# A helical minibinder on a SpoIIAA-like protein

The starting design laid two helices against a SpoIIAA-like protein from Alphaproteobacteria. All structures and outcomes here came from computation, and none from an assay.

Target: MFEILAESTPDILAIRISGKLDKSDYDRLHPWLDQRLHEQPRPAMLIVMEDFRGWDSLGAVVEDIKLDMAHHDDLRRIAMVGDQAWQKWMAMIAVPFVSAEIRYFDANEIDLARIWLRGSGNGNG

Starting binder: SLRKELREARKEARKYLLEVLTTMGIAALFLKDADEKGDKKKEFKLFKFFLEILAEQGIPYHKADRYYRKVKKKVEKLEKKENQ

Predicted structure:
């Protein structure tokens, strides 16, 4: 399931993904993300993974690949908040292939993720 | 023409990006399965296995991406002059 979080703004997009993602989730996610990126170039993004169980089909995986192909260079920062080891491994693998700064945060670190997306703290920039 | 070169450079970079993203999708499926089963040794072996594949795929991807960005910059400079 895909949900737009109430804290989402044009500059810092925020979503929650939970359970298994299906094609209908991507049918909502694709146009929403396209519109947000049209309105504001290179926003940051918070992705909260809450009991995220992957995809319900290979068709859903294909839709995820299409989304990533379309937007791999369109974000400035991506914070992934999760609670499972496989999610952390995948975030680490993705770093060399996206232009965004990507960081993984444990579920209890979501406030640190929000601070990092705003560019505050000890970052040089 | 420079615009033809841009289209071909973009196509090449996107070809390698698709290979990388497909490998990541497959890796996610295998890593998730091992993680759910609690098999930490298999999970780490799978992570290393996919990391090695992605490192190899990364070489031609980064080469193609650097070339694409170089040609894109040239086209953007040309279009700026034409709009003046």

The binder's first helix ran from the target's Met69 and His72, past Phe97 and Met90, to Trp86 and the Arg53 loop. Its second helix covered target Trp89, Ile93 and Phe97. Each mutant was compared with its parent, the best design up to that point.

## Around the target's tryptophans

The first mutant was A28F+R69P. Binder Ala28 had rested on target Trp55 and Met90, and binder Arg69 had formed a salt bridge with target Asp73. The predicted complex was far less stable, and the binder could not be placed reliably. Phenylalanine may have crowded a small space, while proline removes the charge and tends to break helices.

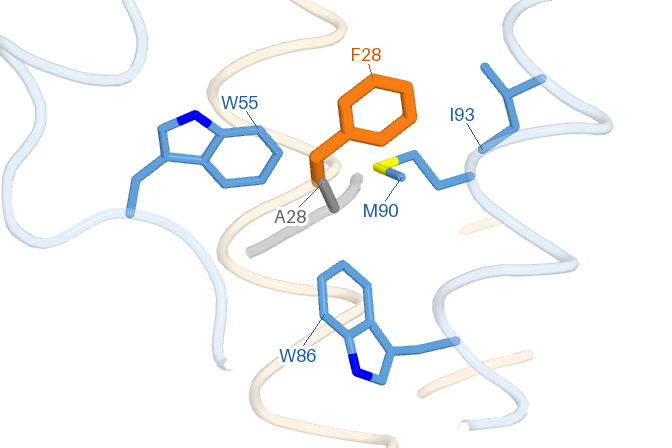
A28F near target Trp55, Trp86, Met90 and Ile93, with the old side chain gray, the new one orange and target residues blue. In every panel, a dashed line is a polar contact in that particular model; the text goes by what most predictions agree on, which may be fewer bonds.

In L29I+E43A, binder Leu29 had grazed target Trp55, Leu58 and Val61, while Glu43 had hydrogen-bonded to target Trp89 and the Trp86 backbone. The modelled interface was more stable, and this became the parent. Ile29 remained marginal, Ala43 still touched Trp89, and binder Asp35 took up a hydrogen bond to the Trp86 backbone. Removing a carboxylate from an aromatic surface may have helped, though neither replacement was tested alone.

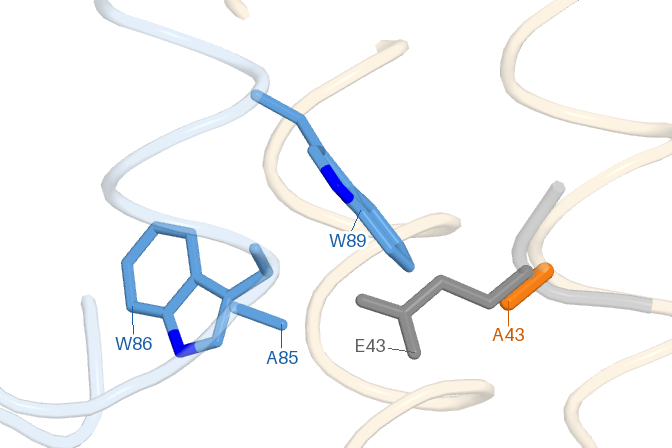
E43A beside target Ala85, Trp86 and Trp89.

A28G+L31M changed binder Ala28 again, along with Leu31, which now lay on target Trp89. The predicted effect on binding was detrimental. Met31 reached both Trp89 and Met90, but Gly28 only brushed the target and binder Ala27 left Met90. The longer side chain perhaps failed to make up for the looser packing nearby.

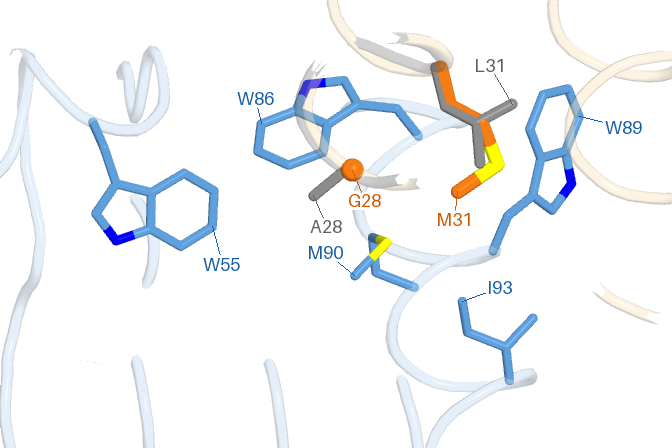
L31M and A28G with target Trp55, Trp86, Trp89, Met90 and Ile93.

A13R+K32S replaced binder Ala13, which had no lasting contact, and Lys32, which touched target Arg53, Gly54 and Trp86 and hydrogen-bonded to the Arg53 backbone. The mutant was predicted to be a roughly equivalent binder. Arg13 paired with target Asp73, Ser32 kept only Trp86, and binder Asp35 lost its backbone hydrogen bonds. Gains and losses may have cancelled.

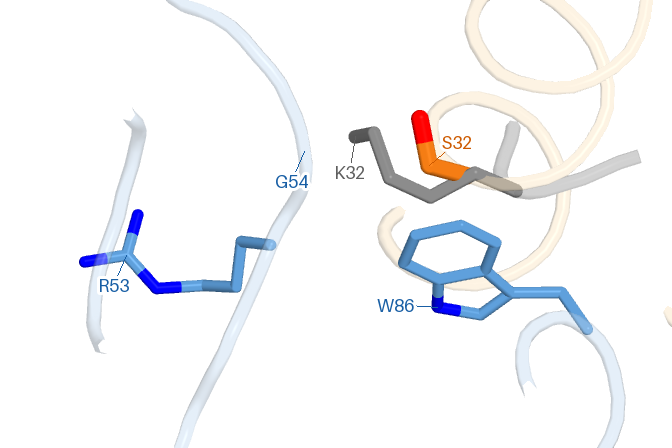
K32S near target Arg53, Gly54 and Trp86.

## Ile93, Phe97 and their surroundings

M24I+L31M altered binder Met24, which lay across target Ile93, Ala94 and Phe97, and Leu31 on Trp89. Computed binding was judged about the same. Ile24 lost Phe97, while Met31 again added Met90, so these hydrophobic exchanges seemed mainly to redistribute the packing.

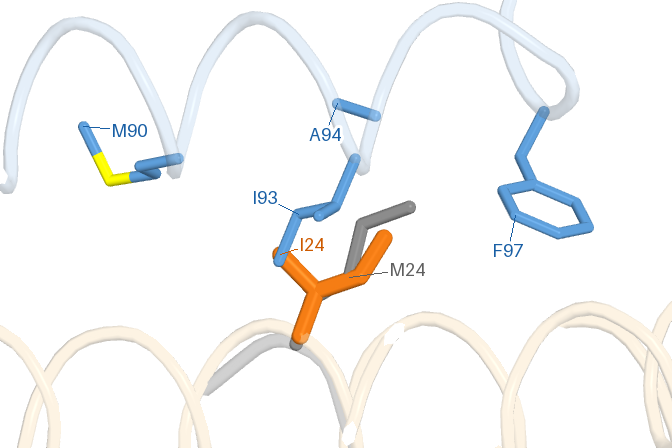
M24I against target Met90, Ile93, Ala94 and Phe97.

G58M+Y61R concerned target Phe97, which binder Gly58 had skimmed and Tyr61 had packed against. Following these replacements, the modelled complex was much less stable. Met58 reached target Pro96 and Phe97, but Arg61 hardly met Phe97 or His72. The added packing probably could not compensate for trading an aromatic ring for a charge.

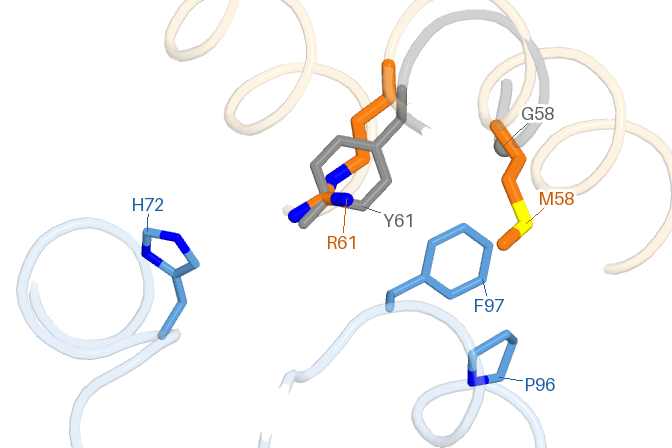
Y61R and G58M near target His72, Pro96 and Phe97.

M24I+K32S revisited binder Met24, on the Ile93 patch, and Lys32, on the Arg53 loop. The predicted interface was about as stable as before. Ile24 held only target Ile93 and Ser32 only Trp86, but binder Ile29 gained target Val61, Leu31 gained Met90, and Glu36 paired with Lys20. These contacts may have offset the losses.

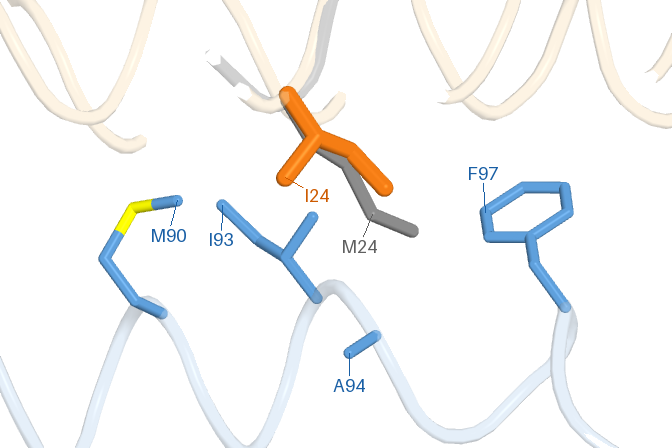
M24I beside target Met90, Ile93, Ala94 and Phe97.

G58S+Y61Q returned to the binder's glycine and tyrosine at target Phe97. The computed effect on binding was unfavorable. Ser58 touched Phe97, whereas Gln61 scarcely did. Again the lost ring was a likely cause, although position 58 had changed both times.

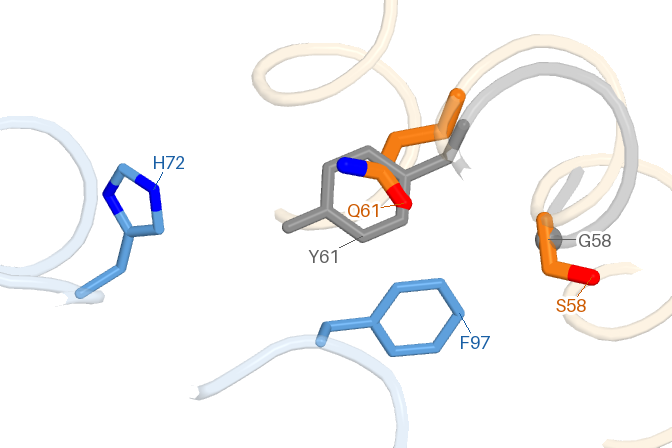
Y61Q and G58S with target His72 and Phe97.

A28G+K32S shortened binder Ala28, against target Trp55 and Met90, and Lys32, a helical turn away by the Arg53 loop. This made a better predicted binder, which became the parent. Gly28 only skimmed the target and Ser32 kept Trp86, while binder Leu31 moved from Trp89 to Trp86 and Met90, and Ile29 met target Val61. Neither replacement had brought a gain with other partners, so together they perhaps let the helix settle more comfortably.

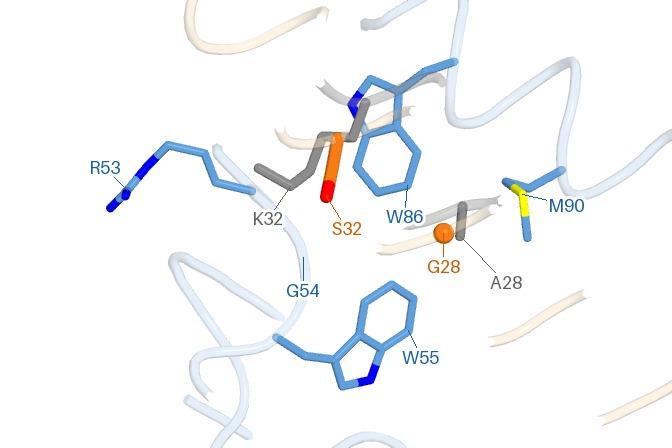
K32S and A28G near target Arg53, Gly54, Trp55, Trp86 and Met90.

In D35A+L54T, binder Asp35 had lain on target Trp86, and Leu54 on Ile93 and Phe97. Predicted binding was judged better, and both replacements were carried forward. The smaller side chains kept those partners, binder Ala27 regained Met90, and Phe47 added Met92, although Met24 lost Phe97. Alanine plausibly suited the indole better than a carboxylate did, but the credit could not be divided.

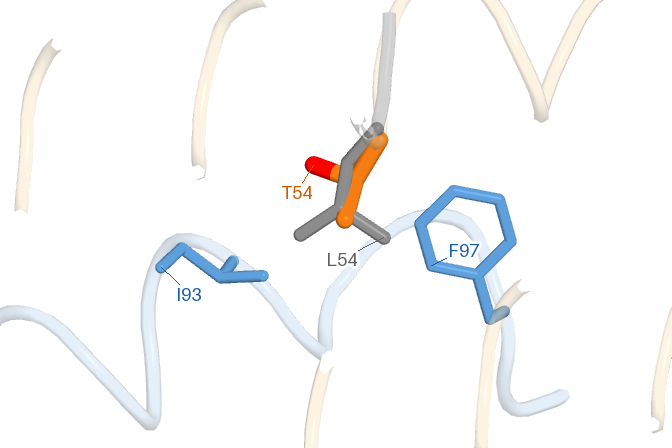
L54T against target Ile93 and Phe97.

## Along the face from Met69 to Trp86

L21A+F47I replaced binder Leu21, on target Asp68 and Met69, and Phe47, which spanned Trp89, Met92 and Ile93. The complex was predicted to be far less stable, with no dependable binding geometry. Shrinking a central hydrophobic residue on each helix probably removed too much packing.

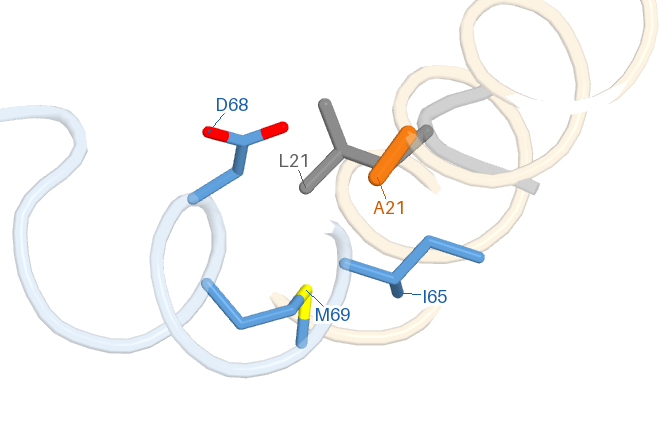
L21A near target Ile65, Asp68 and Met69.

V20I+F47M changed binder Val20, on target Phe97, and the same Phe47. The modelled interface was much less stable. Ile20 kept Phe97, but Met47 held only Trp89, and binder His62 lost its hydrogen bond to the target's Pro96 backbone. A flexible chain seemed a poor substitute for the broad ring.

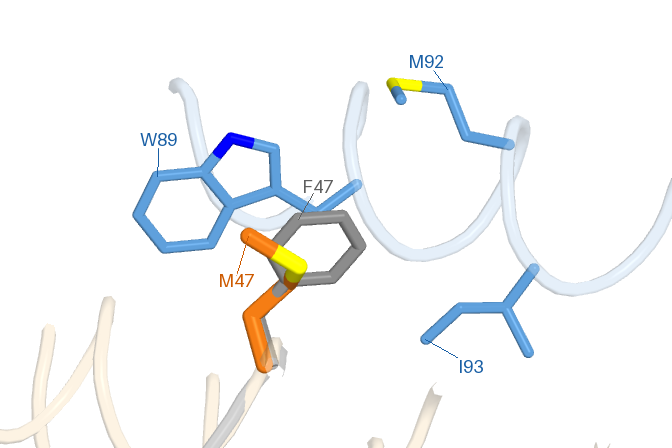
F47M with target Trp89, Met92 and Ile93.

S32K+K80A restored lysine in place of binder Ser32, on target Trp86, and removed Lys80, which had no persistent target contact. The predicted effect was strongly detrimental, leaving the binder's position uncertain. The contacts did not explain this, since earlier parents had accommodated Lys32. Its fit may have depended on neighbors that had since changed, or Lys80 may have supported the binder itself.

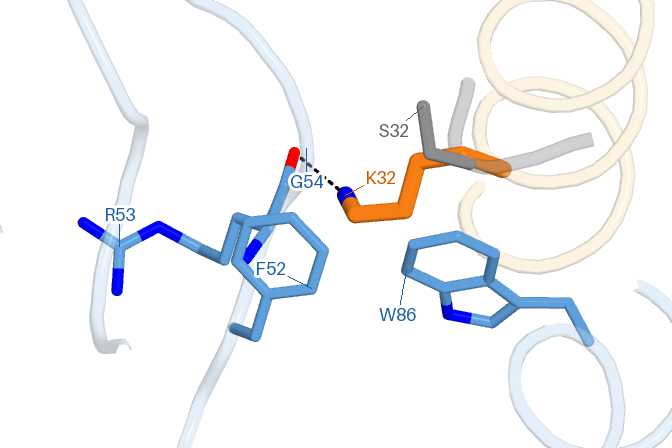
S32K near target Phe52, Arg53, Gly54 and Trp86.

In L31V+F44M, binder Leu31 had bridged target Trp86 and Met90, and Phe44 had lain on Trp89. The mutant was computed to be a poorer binder. Met44 kept Trp89, but Val31 lost Trp86, and binder Ala27 and Phe47 let go of Met90 and Met92, respectively. Valine was perhaps too short, and new contacts elsewhere apparently did not compensate.

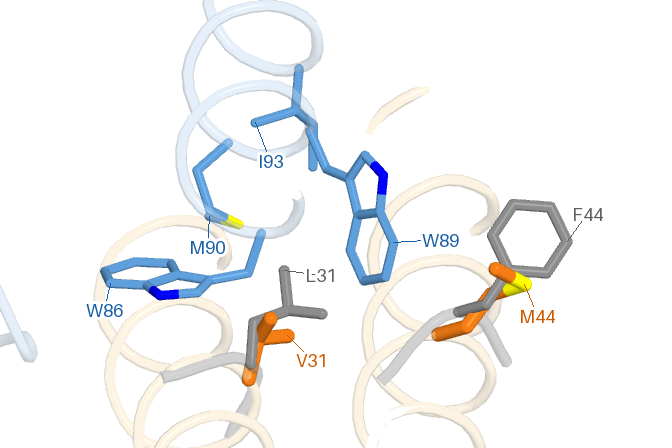
L31V and F44M against target Trp86, Trp89, Met90 and Ile93.

L21Y+F50R altered binder Leu21, on target Asp68 and Met69, and Phe50, at the fringe of Ile93. Modelled binding was judged far worse. Tyr21 actually added target His72 and a hydrogen bond to the Phe97 backbone, but Arg50 made no lasting contact, and binder Leu31 and Phe47 lost Trp86 and Met92, respectively. The tyrosine may have shifted the helix, or the arginine may have disturbed the binder's own packing.

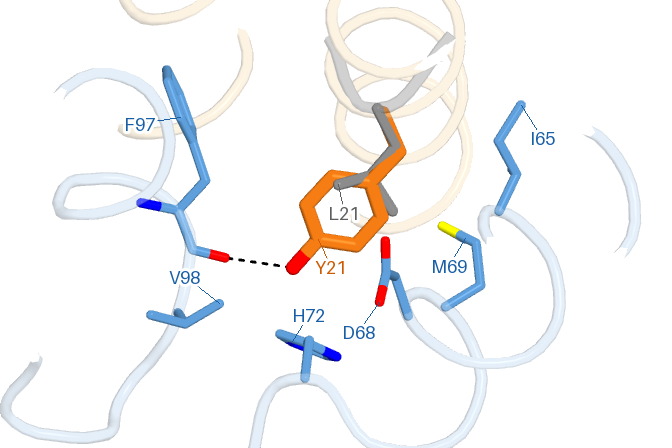
L21Y among target Ile65, Asp68, Met69, His72, Phe97 and Val98.

L17I+R69L replaced binder Leu17, on target Met69 and His72, and Arg69, the partner of target Asp73. The predicted complex was far less stable, and no convincing arrangement emerged. Leucine suits a helix, unlike the earlier proline, which pointed to the salt bridge lost in both mutants. However, isoleucine's branching could also have spoiled the fit at position 17.

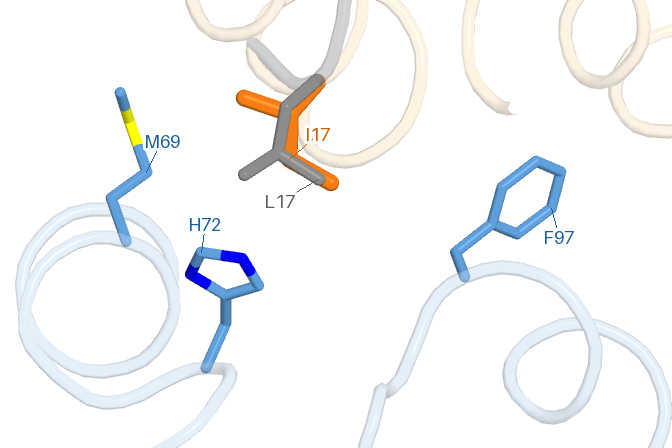
L17I beside target Met69, His72 and Phe97.

L18E+Y61I changed binder Leu18, on target Met69, and Tyr61, on Phe97. The modelled interface was much less stable, again without a reliable placement. Glutamate would put a charge against a nonpolar side chain, and the result at position 61 suggested that hydrophobicity alone might not replace the ring.

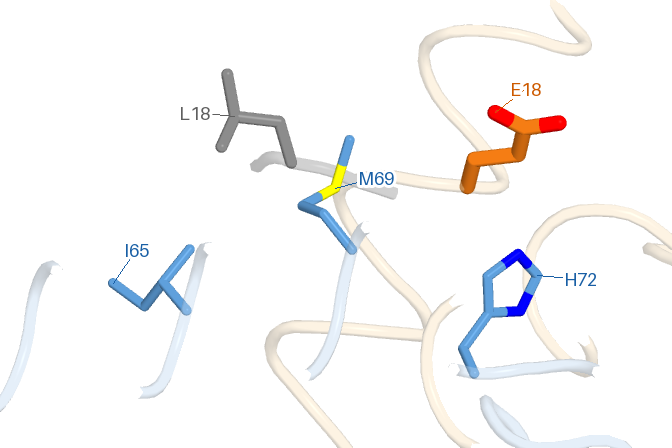
L18E near target Ile65, Met69 and His72, with the mutant laid onto the earlier design's pose.

## The whole interface

The best design carried A28G+L29I+K32S+D35A+E43A+L54T. It was predicted to bind far better than the start, with a confidently modelled interface.

Final binder: SLRKELREARKEARKYLLEVLTTMGIAGIFLSDAAEKGDKKKAFKLFKFFLEITAEQGIPYHKADRYYRKVKKKVEKLEKKENQ

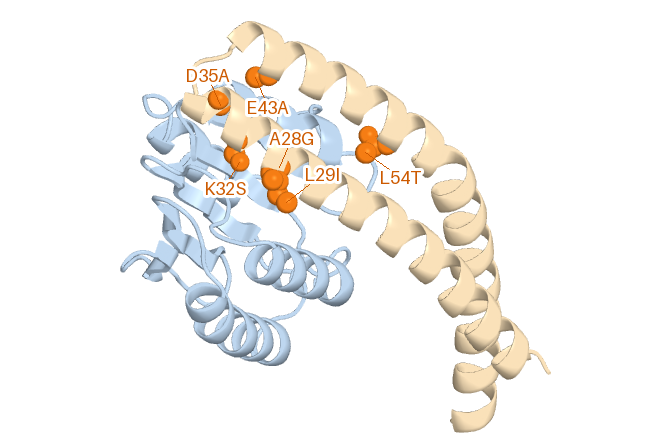
The final complex, with the target pale blue, the binder pale orange and side chains that differ from the start as orange spheres.

The predictions favored a mostly hydrophobic binder face, though paired replacements left each single assignment tentative. Binder leucines at 17, 18 and 21 covered target Met69, and Leu31 bridged Trp86 and Met90. Aromatic rings were preferred at binder 47, over target Trp89, Met92 and Ile93, and at 61, against Phe97. Binder 24 tolerated methionine or isoleucine on Ile93, and threonine sufficed at 54.

Near the target's tryptophans, the models favored small, uncharged residues: binder Gly28 together with Ser32, and alanines at 35 and 43. The retained charges met complementary ones, binder Arg69 with target Asp73, and Glu36 with Lys20 and Arg53. The predictions argued against bulk at binder 28, proline within a helix, new charges on the hydrophobic face, and giving up Arg69, Leu21 or the rings at 47 and 61.